# Substitutions in a nanobody directed at a C39 family peptidase

The starting design was a 117-residue nanobody (VHH) modelled against a C39 family peptidase from Caldilineaceae, possibly a single domain of that protein. All structures and binding effects described here are computed predictions, not experimental results.

Target sequence: MQRAVTLRRAHPPAKRSKTMSRLSRVRYEAQLEDGYCLPACARMVLAALDVPLSQQAIALRLQTSDAGTPFSRLRRLADANLNVDVQAGGTIEQISTAIAADIPVIAAVDATWLPHAQIESPHAVVVVNLSASQISILDPAAGNEVIDVPLDAWLAAWIEMDCIYAVITR

Starting nanobody: QVQLVESGGGLVQSGDSLRLSCTASGRDFSIYTLGWYRQAPGKRRELVADIDTDDNTFYADSVKGRFTISRDNTKDTVYLQMNSLKPEDTAVYYCNAVNEKTIDEYWGKGTQVTVSS

The two are predicted to dock like this:
Amino acid sequence: MQRAVTLRRAHPPAKRSKTMSRLSRVRYEAQLEDGYCLPACARMVLAALDVPLSQQAIALRLQTSDAGTPFSRLRRLADANLNVDVQAGGTIEQISTAIAADIPVIAAVDATWLPHAQIESPHAVVVVNLSASQISILDPAAGNEVIDVPLDAWLAAWIEMDCIYAVITR
Amino acid sequence: QVQLVESGGGLVQSGDSLRLSCTASGRDFSIYTLGWYRQAPGKRRELVADIDTDDNTFYADSVKGRFTISRDNTKDTVYLQMNSLKPEDTAVYYCNAVNEKTIDEYWGKGTQVTVSS
Repeated sequence: MQRAVTLRRAHPPAKRSKTMSRLSRVRYEAQLEDGYCLPACARMVLAALDVPLSQQAIALRLQTSDAGTPFSRLRRLADANLNVDVQAGGTIEQISTAIAADIPVIAAVDATWLPHAQIESPHAVVVVNLSASQISILDPAAGNEVIDVPLDAWLAAWIEMDCIYAVITR
Repeated sequence: QVQLVESGGGLVQSGDSLRLSCTASGRDFSIYTLGWYRQAPGKRRELVADIDTDDNTFYADSVKGRFTISRDNTKDTVYLQMNSLKPEDTAVYYCNAVNEKTIDEYWGKGTQVTVSS
């Protein structure tokens, strides 16, 4: 009962964690080549779970081509220790719930609607934070670490891809 | 709507083979990626194998070299040939069909495979 610190202070478990939160451990990785946006997104979220798959290993498993990777193929990453959930028709509330649970979200977007994007076409990004007005993403094609996207631009981009998203959890 | 019906499960001994079949009704099966999943008691449902519309296949590491997925679009059927079965392969096996563009998805009710040692 060394929660004497907690009981006497009644407050602190998140402050006293010895491990960084998963969201804080998600690190930007640029896609290795055209068509690798989904492997790069998967790499970023898996590395934060201490799953040591490279983008190349992921691309082989997903059978990524120069046309990219169908989003549902993320399910091939599941095993006895990893759950992969792929959904269409997602909502901002579902993204908010995932972020509040310390879970990054991989989302399919039409990059045409993203103000920063220099590519056209279906694309994949990692959501790492959400506020009332903005969504914070890692875009493997952009070369920047975190990009804040106005929520109306996000919704336009996401709706064009049927609001498809995935989460990977232990 | 697609309705999926699995068959071919049963009780076998370690080292035996089984062939599972899954037949679809309702819609053209050729537009779906077809898969086999399994769930052992107390465990998560896991992907075993899938085959896309171009006949590219994927296998979980635990079954590579022992299991073979194939499809016959003229019969609206997907197969799982399971060789060299182990007690660890004991599970309910589920057929799955997913449209990779729309994420529309259908599941069968499952067929039990039991491998005794």

Residues are numbered sequentially along each chain, without an antibody numbering scheme. The nanobody sat against an arginine-rich surface. In CDR2, D50 and D52 formed salt bridges with target R76 and R73, respectively, and F58 lay against target R61 and R76. In CDR3, E100 paired with target R73 and E105 with target R75, while I103 rested on a largely nonpolar patch. Framework residues L47 and R44 met target R76 and R170, respectively.

Each step altered the nanobody and was compared with the baseline, the best design up to that point.

## 1. N56G/F58G/I103F

In CDR2, N56 grazed target Q63 and F58 covered target R61 and R76; both became glycine. In CDR3, phenylalanine replaced I103, which contacted target S72, V86, A88 and I164.

The combination was computed to be strongly unfavorable and was discarded. It yielded no reliable binding geometry. Lost packing, a more flexible CDR2 or crowding at position 103 could each have contributed.

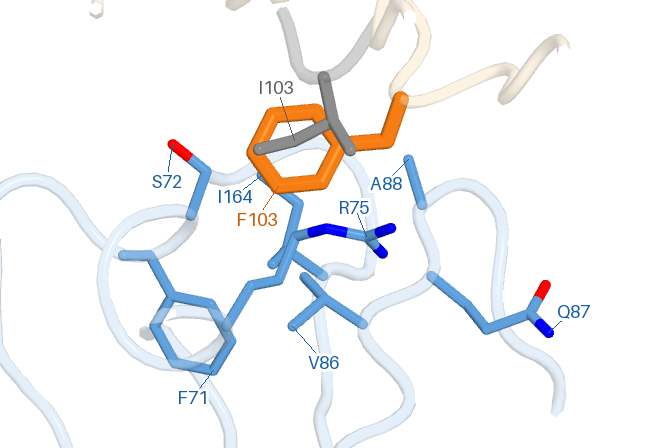
I103F near target S72, V86, A88 and I164, with the old side chain in gray, the new one in orange and target residues in blue. Dashes in these pictures mark polar contacts in a single prediction; the text follows the consensus of the predictions, so the two can differ.

## 2. F58L

Leucine replaced the CDR2 phenylalanine that lay against target R61 and R76, keeping the position hydrophobic.

This was predicted to impair binding severely, and F58 was retained. The variant could not be placed with confidence. An aromatic ring offers arginine a flat face for stacking and cation–π attraction, which leucine lacks, so hydrophobicity alone was apparently insufficient.

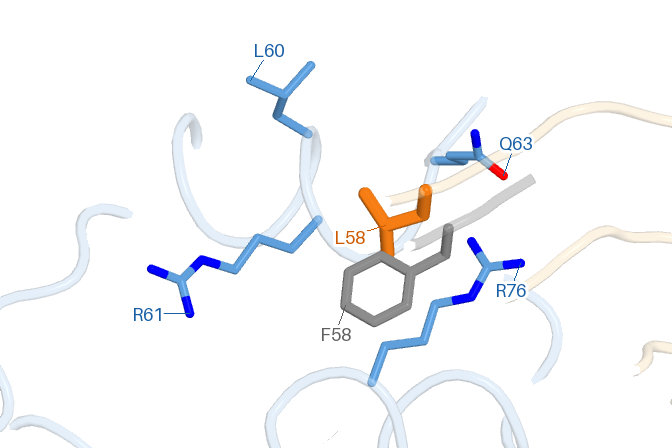
F58L with target L60, R61, Q63 and R76.

## 3. V98I

V98, in CDR3, made only glancing contact with target R75. Isoleucine lengthened it by one carbon and preserved its β-branching.

The variant was superior by the score and became the baseline. I98 packed against target R75, and framework Y37 gained a hydrogen bond to the same arginine, although nanobody E100 lost its salt bridge to target R73. A closer fit around R75 probably outweighed that loss.

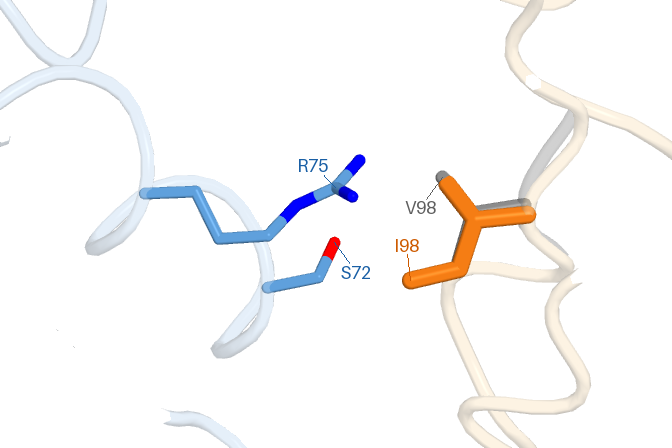
V98I beside target S72 and R75.

## 4. K101D

This substitution reversed the charge of CDR3 residue K101, which lay at the edge of the interface, brushing target D162 and I164.

It was predicted to be neutral, and the baseline stood. D101 kept only a faint contact with target I164. Elsewhere, a salt bridge that the baseline had formed between framework D61 and target R61 disappeared. Tolerance of either charge suggested that position 101 contributed little electrostatically.

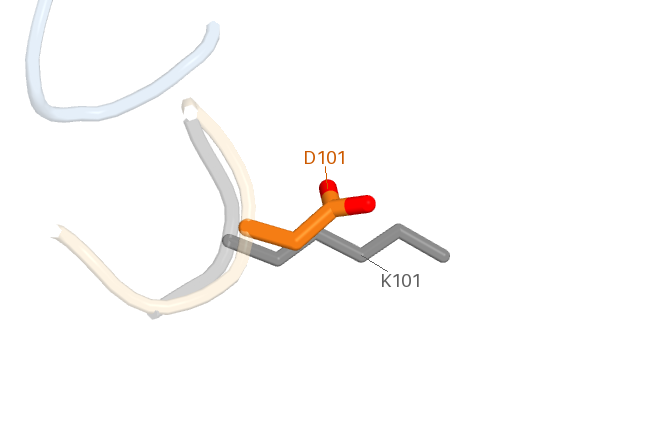
K101D, with no target residue close enough to be drawn.

## 5. F58N

A small, polar amide took the place of the CDR2 ring spanning target R61 and R76.

The substitution was predicted to be deleterious and was not kept. N58 still packed on target R76, now joined by nanobody D50, but no longer on target R61. The penalty was milder than with leucine, perhaps because a planar amide can lie against arginine and partly mimic a ring.

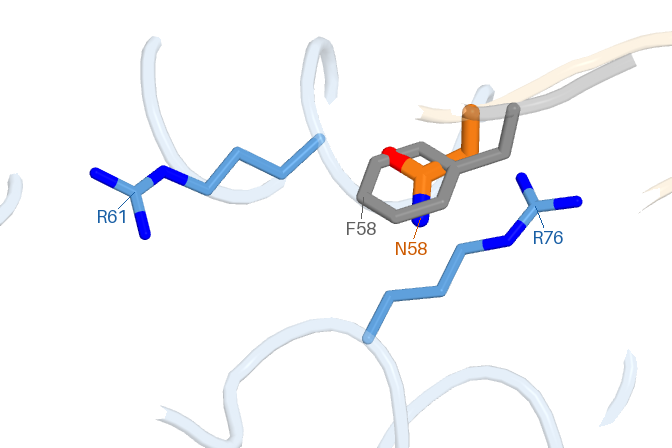
F58N with target R61 and R76.

## 6. I98M

CDR3 residue I98, resting against target R75, was exchanged for the longer, unbranched methionine.

The score was essentially unchanged, so isoleucine stayed. M98 also packed against R75, while nanobody D50 and N56 gained packing with target R76 and Q63, respectively, to no net advantage. The site seemed to accept either nonpolar shape, provided it reached further than valine.

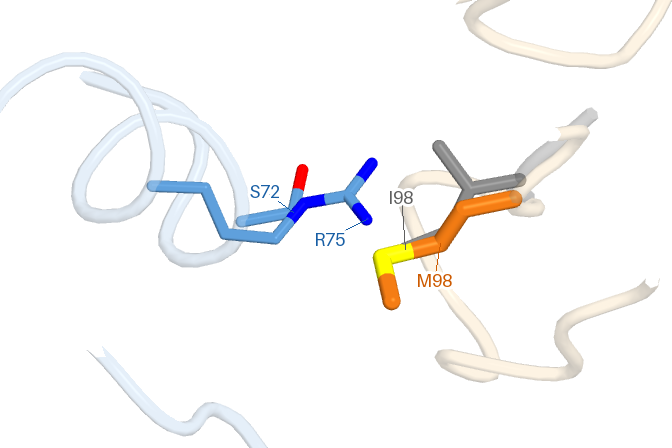
I98M beside target S72 and R75.

## 7. D50L

D50, in CDR2, formed a salt bridge with target R76. Leucine has a similar branched outline but no charge.

The change was computed to be highly unfavorable and was rejected. No dependable complex emerged. The likely cause was that R76, flanked by nanobody L47 and F58, had lost its counter-charge, a costly loss for a partly covered arginine.

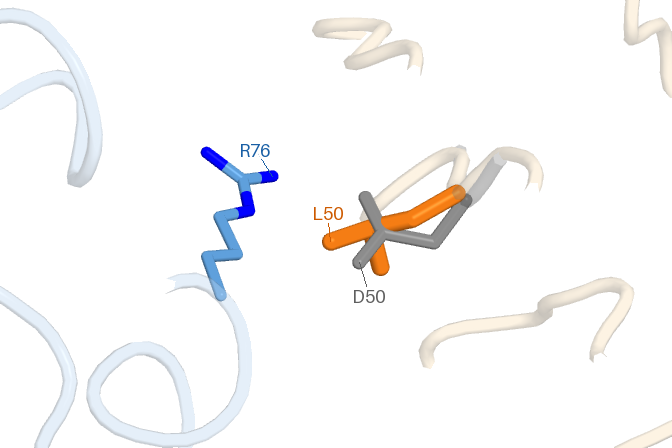
D50L laid onto the baseline pose, next to target R76.

## 8. L34M/T57A/K101H

L34, in CDR1, had no persistent contact with the target. T57, in CDR2, hydrogen-bonded to target Q63 through its backbone, and K101, in CDR3, skimmed target D162 and I164.

Together the substitutions were predicted to improve binding, and all three entered the baseline. M34 still made no steady target contact, A57 kept the backbone hydrogen bond, which needs no particular side chain, and H101 only grazed target I164. These contacts did not explain the gain, and no single substitution could be credited.

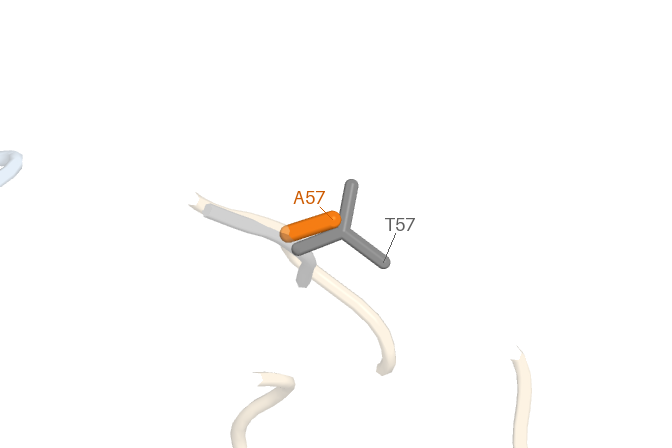
T57A, with no target residue near enough to appear.

## 9. N99L

Leucine replaced N99, a polar CDR3 residue with no lasting contact with the target.

The substitution was predicted to be beneficial and was carried forward. L99 made no steady contact either, but its neighbors engaged differently. E100 gained a backbone hydrogen bond to target S72 and packing against target R73, with which it was again salt-bridged, and H101 settled on target P70. Meanwhile, nanobody N96 lost a hydrogen bond to target R75, and I98 loosened from that arginine. The benefit was probably indirect, arising from an altered seating of CDR3.

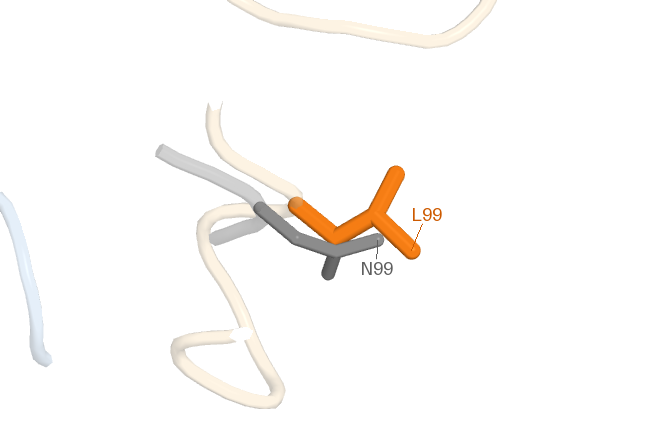
N99L, with no target residue within drawing range.

## 10. F58M

In the updated baseline, F58 still lay against target R61 and R76. It was replaced by methionine, which is hydrophobic and flexible.

The variant was far inferior by the score and was set aside, having no well-defined placement on the target. As with leucine, a nonpolar chain did not stand in for the ring, which supported the inference that these arginines favored a flat partner.

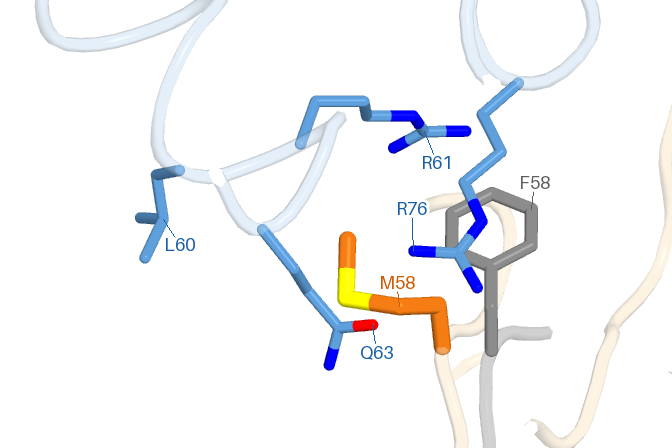
F58M with target L60, R61, Q63 and R76.

## 11. D50S

Serine replaced the CDR2 aspartate paired with target R76, removing the charge while retaining a group able to hydrogen-bond.

Binding was predicted to be greatly impaired, and D50 remained. The model found no convincing arrangement of the two proteins. Since a small polar residue and a larger nonpolar one had both fared badly, the carboxylate itself was probably what R76 required.

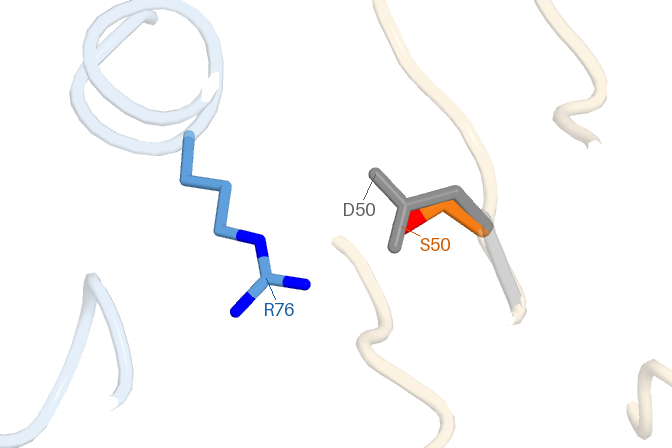
D50S superimposed on the baseline pose, with target R76.

## 12. D50N/F58G/H101F

In CDR2, the salt-bridge partner of target R76 became a neutral amide, and the ring against target R61 and R76 was removed. In CDR3, phenylalanine replaced H101, which packed on target P70.

This set was predicted to be severely deleterious, gave no trustworthy pose and was dropped. Depriving R76 of both its counter-charge and its aromatic neighbor was a plausible cause, leaving the effect of H101F unknown.

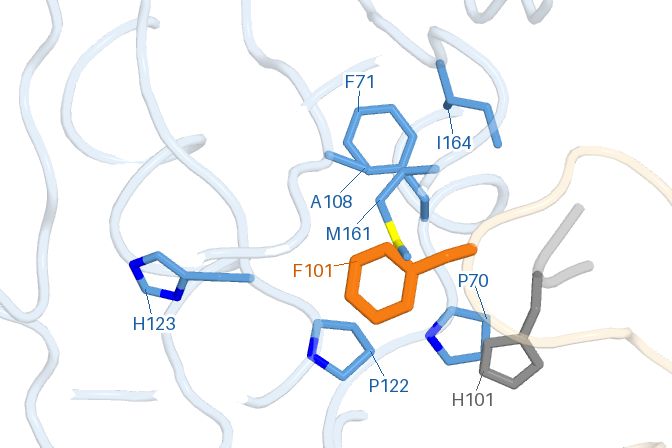
H101F with surrounding target residues, including P70, F71, M161 and I164.

## 13. D52S/F58M/I98T

CDR2 residue D52 was salt-bridged to target R73, and F58 contacted target R61 and R76. I98, in CDR3, now only brushed target S72 and R75.

The three substitutions were computed to be very unfavorable and were not adopted. The binding geometry became uncertain. F58M alone had done as much, so the result said little about the charge at position 52 or a polar residue at 98.

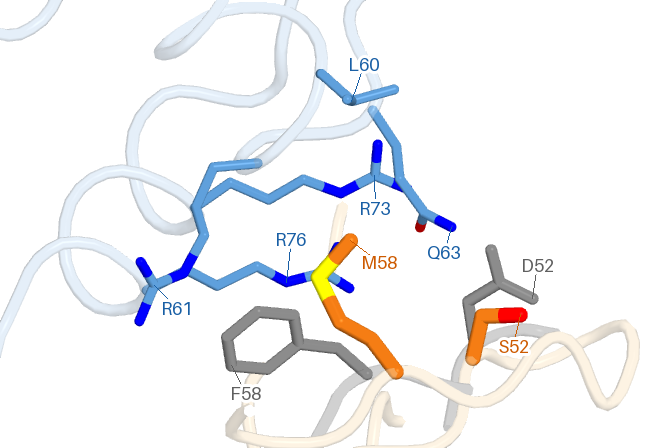
F58M and D52S with target R61, Q63, R73 and R76.

## 14. E100Y

E100, in CDR3, packed against target P70 and R73, formed a salt bridge with R73 and made a backbone hydrogen bond to target S72. Tyrosine exchanged its carboxylate for a phenol ring.

By the score, the variant was markedly inferior, and the baseline was unchanged. No credible pose remained. Although tyrosine can stack on arginine, here it removed a charge and added rigid bulk. Poor fit may have mattered as well as charge, since the design from step 3 had managed without this salt bridge.

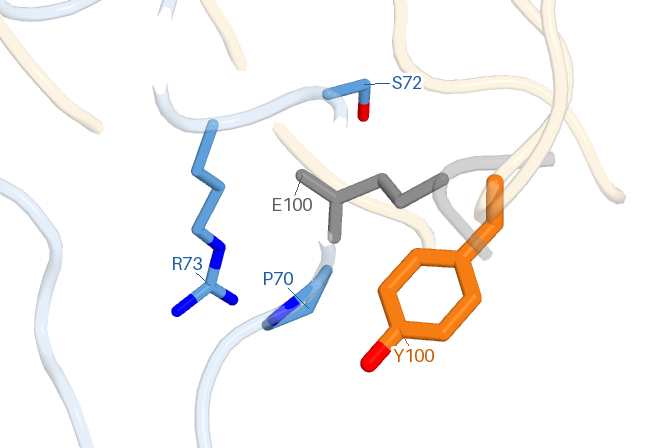
E100Y among target P70, S72 and R73.

## 15. D50N/D52N/F58W

The CDR2 aspartates paired with target R76 and R73 both became asparagine. The ring at position 58, against target R61 and R76, was enlarged to tryptophan.

The combination was predicted to impair binding sharply and was abandoned. The nanobody had no reliable position on the target. Asparagine keeps the shape of aspartate, so lost charge was a likely cause, although the larger ring may also have interfered. Tryptophan was never examined alone.

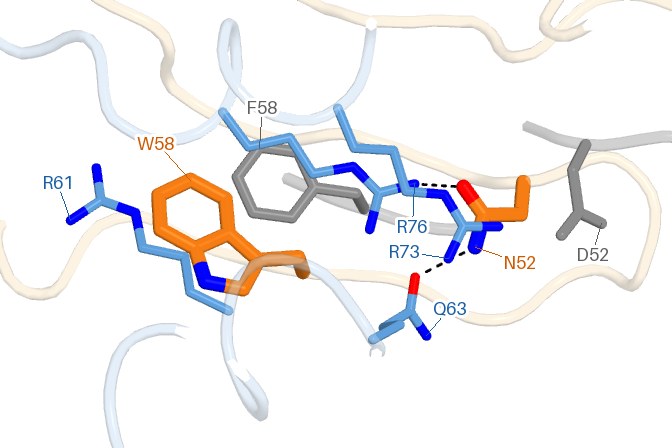
F58W and D52N with target R61, Q63, R73 and R76.

## 16. D50M/E100D/I103F

Methionine replaced D50, the CDR2 partner of target R76. In CDR3, E100, which engaged target P70, S72 and R73, was shortened to aspartate, and I103, on target S72, V86 and I164, became aromatic.

The computed effect was strongly unfavorable, with no dependable complex, and none of the three was kept. Judging from the earlier substitutions at position 50, losing that carboxylate could have sufficed. Shorter reach at 100 and extra bulk at 103 could not be assessed separately.

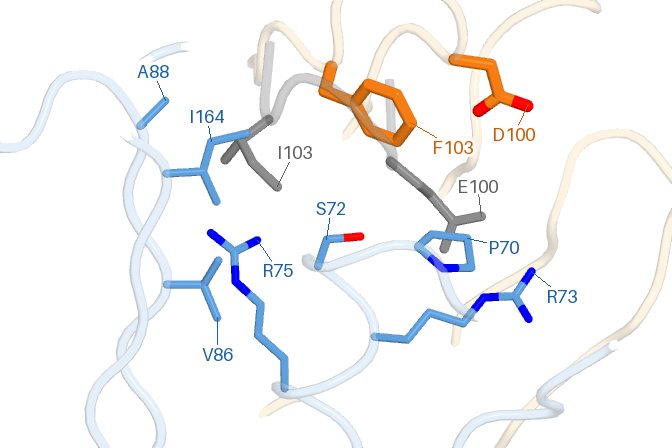
I103F and E100D laid onto the baseline pose, with target residues including S72, R73, V86 and I164.

## 17. T102N/I103Y/E105W

All three substitutions lay in CDR3. T102 lightly touched target A88, D162 and I164; I103 packed on target S72, V86 and I164; and E105 formed a salt bridge with target R75.

They were predicted to be highly deleterious together, and the baseline was retained. The variant could not be positioned reliably even though CDR2 was intact. Two large rings may have crowded the interface, and R75 had lost its acidic partner, but the individual contributions were unresolved.

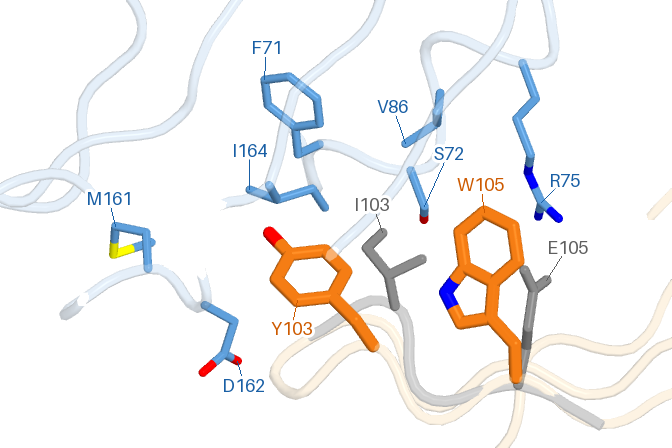
I103Y and E105W with target residues including S72, R75, V86 and I164.

## 18. F58D/I98Y/E100L

Aspartate replaced the CDR2 ring against target R61 and R76. In CDR3, I98, grazing target S72 and R75, became tyrosine, and E100, bound to target P70, S72 and R73, became leucine.

This variant scored as far inferior, lacked a credible binding mode and was not retained. An added acid near the arginines did not rescue it. Positions 58 and 100 had each been sensitive to single substitutions, so either could have been responsible, as could bulk at 98.

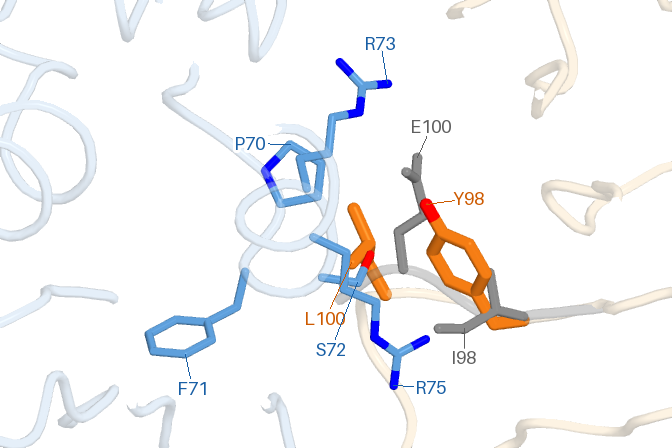
E100L and I98Y overlaid on the baseline pose, with target P70, F71, S72, R73 and R75.

## What the target favored

The best design came from step 9 and carried L34M/T57A/V98I/N99L/K101H. It was far superior to the starting design by the score, and its interface was predicted with confidence.

Final nanobody: QVQLVESGGGLVQSGDSLRLSCTASGRDFSIYTMGWYRQAPGKRRELVADIDTDDNAFYADSVKGRFTISRDNTKDTVYLQMNSLKPEDTAVYYCNAILEHTIDEYWGKGTQVTVSS

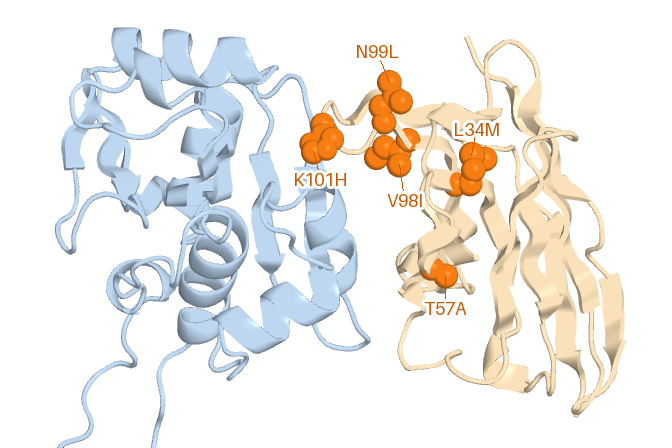
The final complex, with the target in pale blue, the nanobody in pale orange and side chains differing from the start as orange spheres.

The predictions favored a binder that met the target's helical arginines with both negative charge and well-shaped packing. Single substitutions gave the firmest support for an acid at nanobody position 50, facing target R76; phenylalanine at 58, across target R61 and R76; and glutamate at 100, beside target P70, S72 and R73.

Other interface residues were never varied alone, so their preferences were less certain. Nanobody D52, D61 and E105 paired with target R73, R61 and R75, respectively, and I103 supplied aliphatic packing on target S72, V86 and I164. In the framework, Y37 hydrogen-bonded to target R75, L47 lay against target R76, and R44 now engaged target N83.

The predicted gains came from modest changes around this core, including isoleucine at 98 and leucine at 99, while position 101 tolerated either charge. The predictions argued against neutralizing D50, giving up the ring of F58 or putting tyrosine at 100 and, more tentatively, against large aromatic residues at 103 and 105.